How do you grip a protein surface that is both oily and charged? The target here is a plasmid stabilization protein from Methanomicrobia, and the site spans helices and a neighboring strand, with leucines and a phenylalanine lying among glutamates, lysines and arginine. A binder has to cover nonpolar side chains without leaving nearby charges stripped of water and unpaired.

The target sequence: MQSFHITFKSGVEKDLKKIAREFIPSLLEKAESLAKDPIPRDCVKISGAENYYRVRSGEYRIIYQVLRDEREVVIHYIRHRRVVYRHF

The starting binder, a nanobody: EVQLVESGGGLVQPGGSLRLSCAASGRIFRVVWPGWFRQAPGKGRELVASILAPGDKPYYPDSVEGRFTISRDNAKRMVYLQMNSLRAEDTAVYYCAALFYPSSDRLYLYWGQGTQVTVSS

Predicted structure:
Amino acid sequence: MQSFHITFKSGVEKDLKKIAREFIPSLLEKAESLAKDPIPRDCVKISGAENYYRVRSGEYRIIYQVLRDEREVVIHYIRHRRVVYRHF
Amino acid sequence: EVQLVESGGGLVQPGGSLRLSCAASGRIFRVVWPGWFRQAPGKGRELVASILAPGDKPYYPDSVEGRFTISRDNAKRMVYLQMNSLRAEDTAVYYCAALFYPSSDRLYLYWGQGTQVTVSS
């Protein structure tokens, strides 16, 4: 099975500015791992949003969408777990 | 097609210096985050320098702070890593990586092929 293609929404640029710099490499690696396994056992499907999922990496959450026809995983947000926000 | 190509690695004595270069080619609208990583045999990949936006303060882990300097030349699409006061424990394959826009609405992450740095007597 062909791997998925990983892309990031422009909002992730702003998210990265808020992330402690030492965690950025592991977050990018976690996002890239979704290319081989877009729905890993540790993901959570987000209710109320079609094809949206969440995975954990340390204190952070990666919110992404799986586009099966395009063979694409779109990373929408990378946010700290303490950020209680209307999106997740 | 976007490519990142590292150069400038080699063999150097302890206390020496090397300057690594990362050349970006292909369709790139804007680079958001350039970074340098290294991987020693049997170890995980470690960030050694990064910068988020032009004018932002660079980030360095304690292991290289004061010895390594990241810089960029946007006109030439180049990112550099100046490595001074090299130690045996700096021996690794060094990779550049970049998160960039090829167009206006999506970011992509690319890694270079790596360049070997060996610090030995």

Residues are numbered sequentially along each chain, not by an antibody scheme. All structures and binding outcomes here are computed, not measured.

In the starting model, the nanobody's CDR1 loop meets the target's E13 and L28, CDR2 lies against the helical residues L16, K17, R21 and E22, and CDR3 runs along the strand carrying T7 and F8. Each step mutates the template, meaning the best design so far, and is judged against it.

Step 1. What does V32->Y, an aromatic ring in CDR1, do?

Result: The modelled interaction gets much weaker. Valine packs against the target's E13, and so does tyrosine, while the binder's L109 gains contact with target F8. The contacts show no obvious loss, but the ring may be too bulky for this spot.

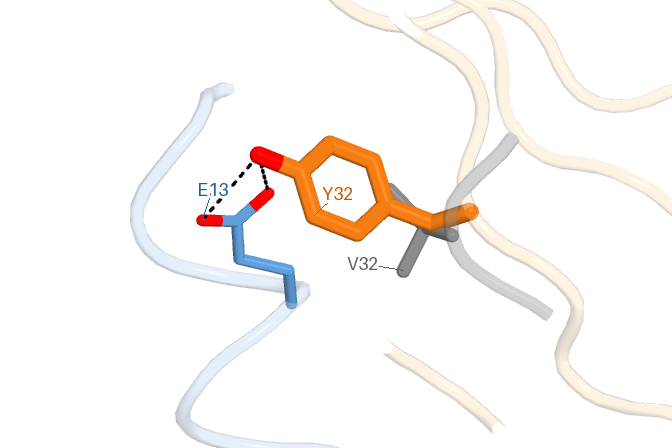
V32->Y beside E13, with the old side chain in gray, the new one in orange and target residues in blue. The close-ups each come from a single predicted structure, whose polar contacts are dashed; the description keeps to bonds found in a majority of the models.

Step 2. How does Y108->Q fare in CDR3?

Result: The score is about level, so the template stays. Tyrosine rests against the target's T7, whereas glutamine only grazes H5 and T7. That ring's packing appears to contribute little.

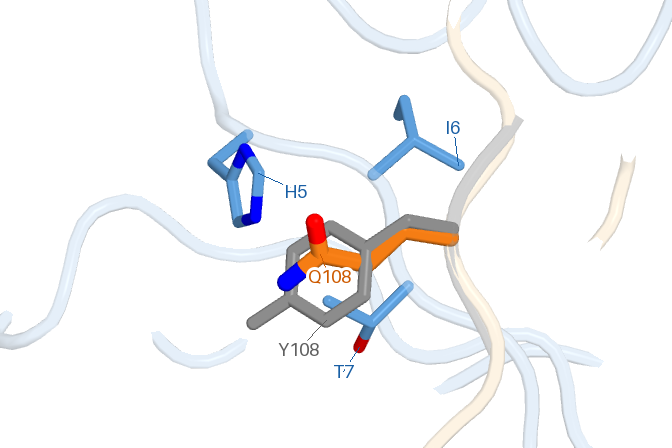
Y108->Q with target residues H5, I6 and T7.

Step 3. What happens when F100->A trims a CDR3 side chain to a methyl group?

Result: The design is more likely to bind, by the model, and becomes the template. Neither residue keeps a steady contact with the target, so the contacts don't explain the gain. An effect on the loop's shape is one possibility.

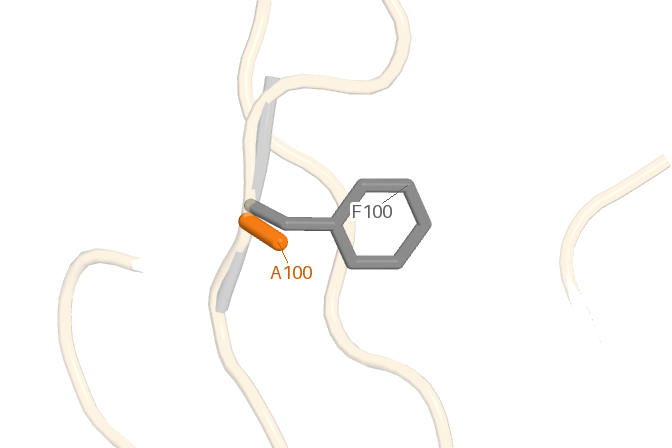
F100->A, with no target residue near enough to draw.

Step 4. What comes of V32->R, which puts a positive charge in CDR1?

Result: The mutation is computed to be strongly unfavorable. Arginine packs against the target's E13, as valine does, and adds a salt bridge to it. The binder's R30 already pairs with that glutamate, so the new bridge may not repay the cost of fitting in a long side chain.

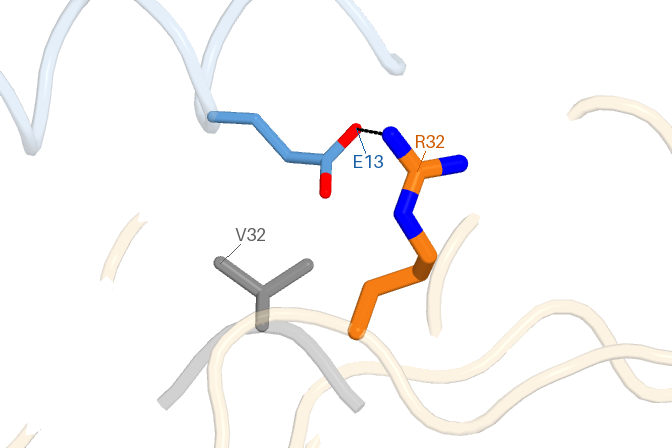
V32->R next to the target's E13.

Step 5. And R30->N, which takes a charge out of CDR1?

Result: This variant is inferior by the score. The salt bridge to the target's E13 disappears, and the shorter, neutral asparagine finds no lasting partner. A new backbone hydrogen bond between binder D105 and target S10 apparently cannot make up for it.

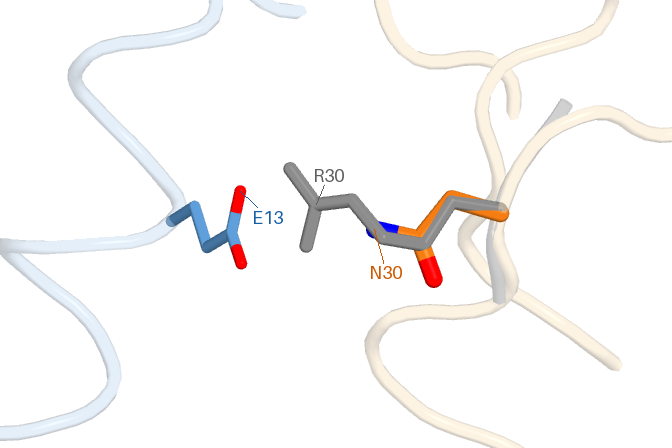
R30->N and target residue E13.

Step 6. How does the interface respond to L52->Q in CDR2?

Result: Predicted binding drops sharply. Leucine lies against the target's L16, K17, R21 and I24. Glutamine hydrogen bonds to R21 and the backbone of L16, but packs only on R21. This patch, which includes the hydrocarbon stems of charged residues, seems to value nonpolar cover over hydrogen bonds.

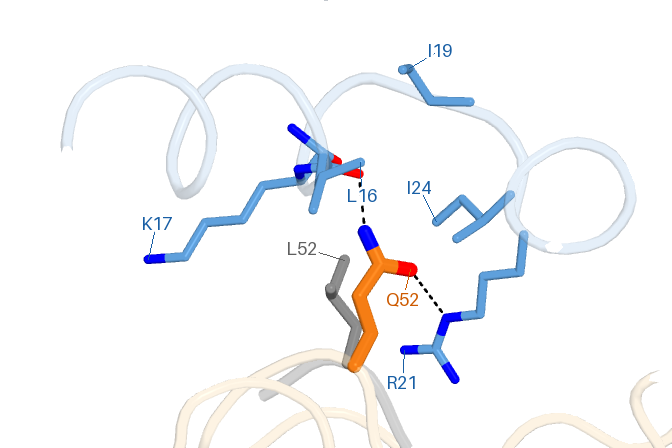
L52->Q among target residues L16, K17, I19, R21 and I24.

Step 7. What does L107->M change in CDR3?

Result: The modelled interaction gets stronger, and the mutation joins F100->A in the template. Both residues pack on the target's F8 and share a backbone hydrogen bond with it, but methionine also reaches V12 and E13. Its longer, flexible chain probably fills the space between strand and helix better. Elsewhere, binder L109 picks up target L28, and binder Y101 loses its packing on target S10.

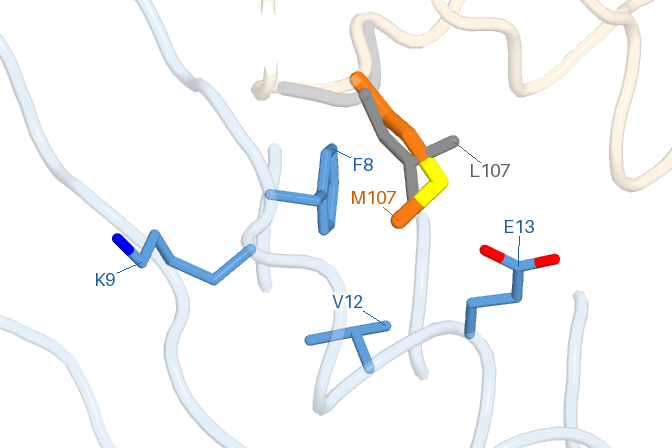
L107->M with the target's F8, K9, V12 and E13.

Step 8. Where does L99->N, also in CDR3, take the design?

Result: By the model, it is far less likely to bind. Leucine packs against the target's F8. With asparagine, the model cannot place the binder reliably, so there are no new contacts to read. A small polar amide is plausibly a poor substitute beside that aromatic ring.

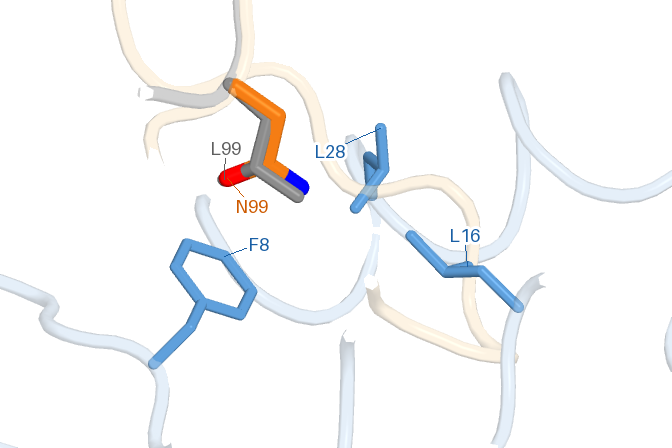
L99->N laid onto the earlier design's pose, with target residues F8, L16 and L28.

Step 9. What about D105->Y, swapping an acid for a ring in CDR3?

Result: The computed effect is roughly neutral, and the template is kept. Aspartate just brushes the target's F8, and tyrosine makes no persistent contact. The neighboring binder residue R106 stops packing on target K9, at little apparent cost.

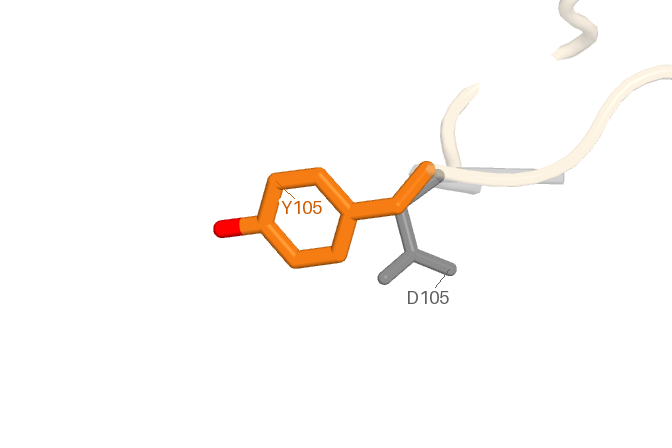
D105->Y, with no target residue within drawing range.

Step 10. How does a charge fare in CDR2, with L52->K?

Result: The variant is greatly inferior by the score. Leucine covers the target's L16, K17 and R21, while the lysine variant yields no dependable binding pose. As with glutamine, lost nonpolar cover is a likely cause, and a positive charge near K17 and R21 could add repulsion.

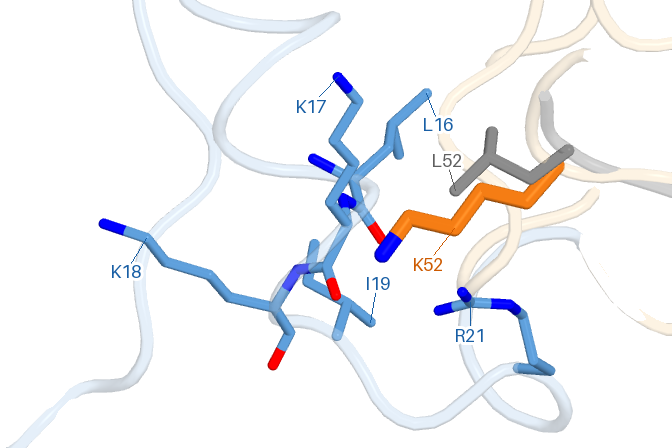
L52->K laid onto the earlier design's pose, with target residues L16, K17, K18, I19 and R21.

Step 11. What follows from P34->D in CDR1?

Result: The mutation is computed to be favorable and is carried forward with F100->A and L107->M. Neither proline nor aspartate holds a contact with the target, so the reason is unclear. Removing proline's backbone constraint may let the loop settle differently.

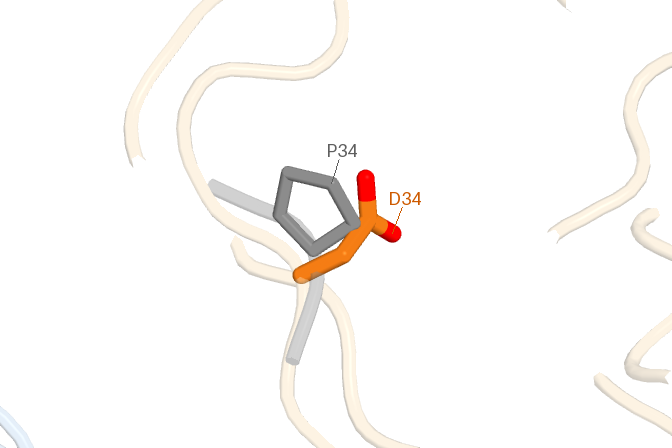
P34->D, with no target residue close enough to show.

Step 12. What is the effect of R106->L in CDR3?

Result: Predicted binding hardly moves, and arginine stays. It hydrogen bonds to the target's T7, forms a salt bridge with E72 and packs on T7, K9 and V74, but also sits near K9's like charge. Leucine keeps only the packing on T7 and K9. Relief from repulsion may offset the lost bonds.

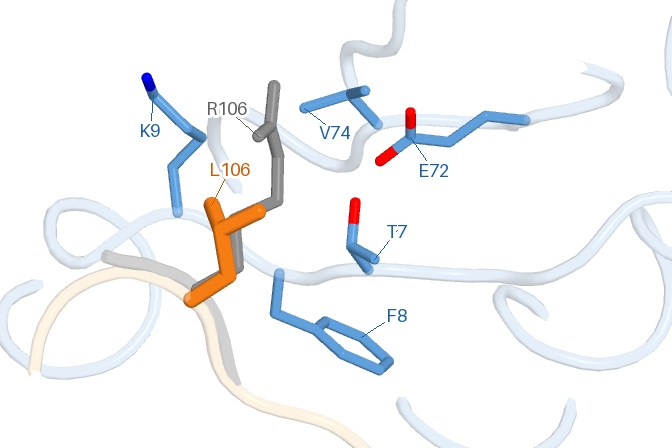
R106->L with target residues T7, F8, K9, E72 and V74.

Step 13. Does one extra carbon matter in CDR1, with V32->I?

Result: The two designs score about the same, so valine remains. Isoleucine packs on the target's E13 just as valine does. Set beside tyrosine and arginine, this suggests that the position suits compact, branched, nonpolar side chains.

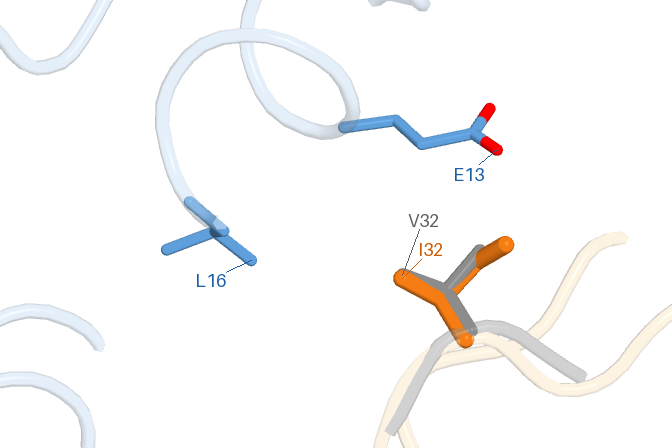
V32->I near the target's E13 and L16.

Step 14. How does M107->R play out in CDR3?

Result: The modelled interaction gets far weaker. Arginine keeps the backbone hydrogen bond and packing with the target's F8, touches S10 and forms a salt bridge with E13, but gives up methionine's packing on V12 and E13. Binder R106 also slips off target K9 and V74. A charged tip seems ill suited to space that leucine and methionine fill with nonpolar atoms.

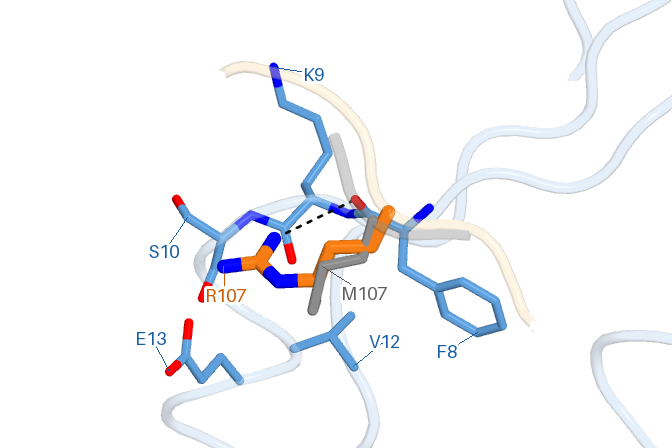
M107->R with target residues F8, K9, S10, V12 and E13.

Step 15. What does V32->R do now that the template includes L107->M and P34->D?

Result: It is again computed to be unfavorable, though less severely than in step 4. Arginine once more adds a salt bridge to valine's packing on the target's E13. Meanwhile binder L52 trades target K17 for I24, and binder W111 loses its packing on target E32, hinting that the larger residue shifts the fit.

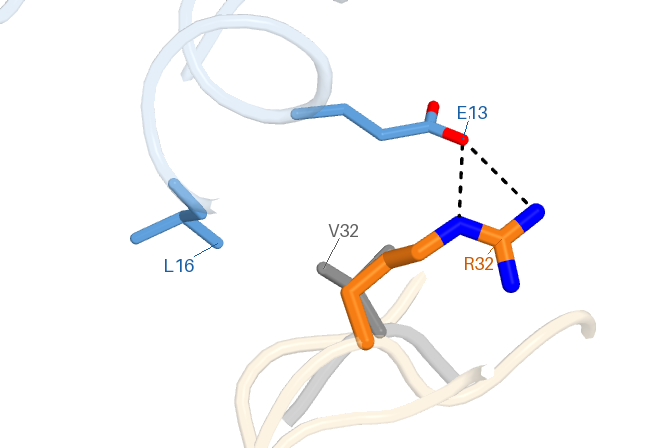
V32->R beside target residues E13 and L16.

Step 16. What does L52->M bring to CDR2?

Result: The score is essentially unchanged, and leucine is retained. In this template leucine packs on the target's L16 and K17, whereas methionine packs on L16 and R21. Binder R106 loses its hydrogen bond to target T7. Unlike glutamine and lysine, methionine preserves a nonpolar surface, which probably explains why it is tolerated.

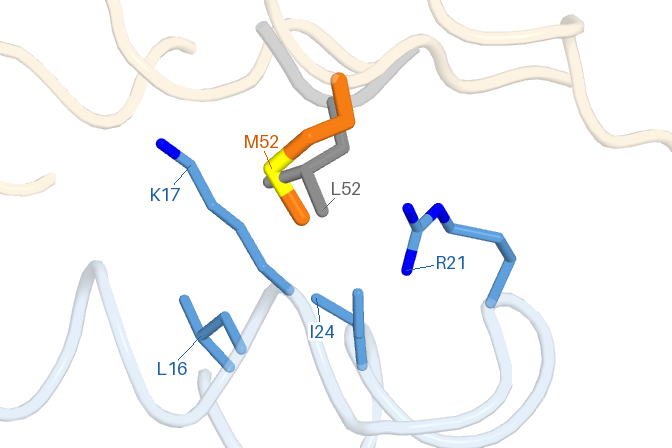
L52->M with the target's L16, K17, R21 and I24.

The best design overall is the template from step 11, carrying P34->D/F100->A/L107->M. It is far superior to the start by the score, and its interface is predicted with confidence.

Its sequence: EVQLVESGGGLVQPGGSLRLSCAASGRIFRVVWDGWFRQAPGKGRELVASILAPGDKPYYPDSVEGRFTISRDNAKRMVYLQMNSLRAEDTAVYYCAALAYPSSDRMYLYWGQGTQVTVSS

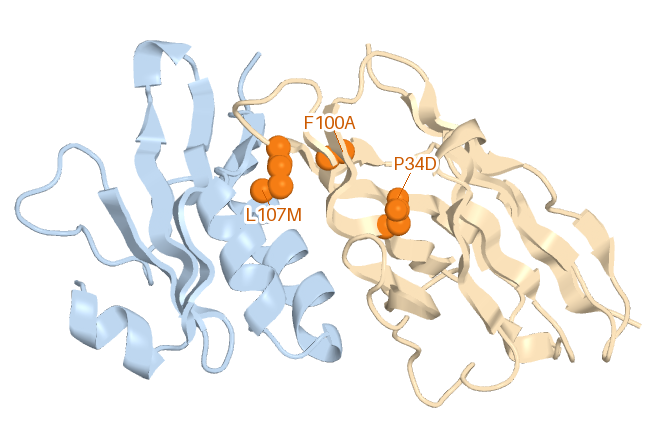
The whole final complex, with the target in pale blue, the binder in pale orange and the side chains that differ from the start as orange spheres.

So what does this target want? The predictions favor nonpolar side chains at the main packing positions: leucine at binder position 99 against the target's F8, methionine at 107 reaching F8, V12 and E13 while its backbone bonds to the strand, leucine or methionine at 52 over L16, and valine or isoleucine at 32. They also favor arginine at 30, paired with the target's E13. The binder's W33, F37, L47, Y59, Y101, L109 and W111 add further contacts in the model, though no step tests them.

Binder positions 105, 106 and 108 tolerate the substitutions tried. Aspartate at 34 and alanine at 100 are favored without steady target contact, so loop residues away from the target deserve attention too. What the predictions discourage is a bulky ring at 32, or a polar or charged side chain at 32, 52, 99 or 107, even when it brings a new hydrogen bond or salt bridge.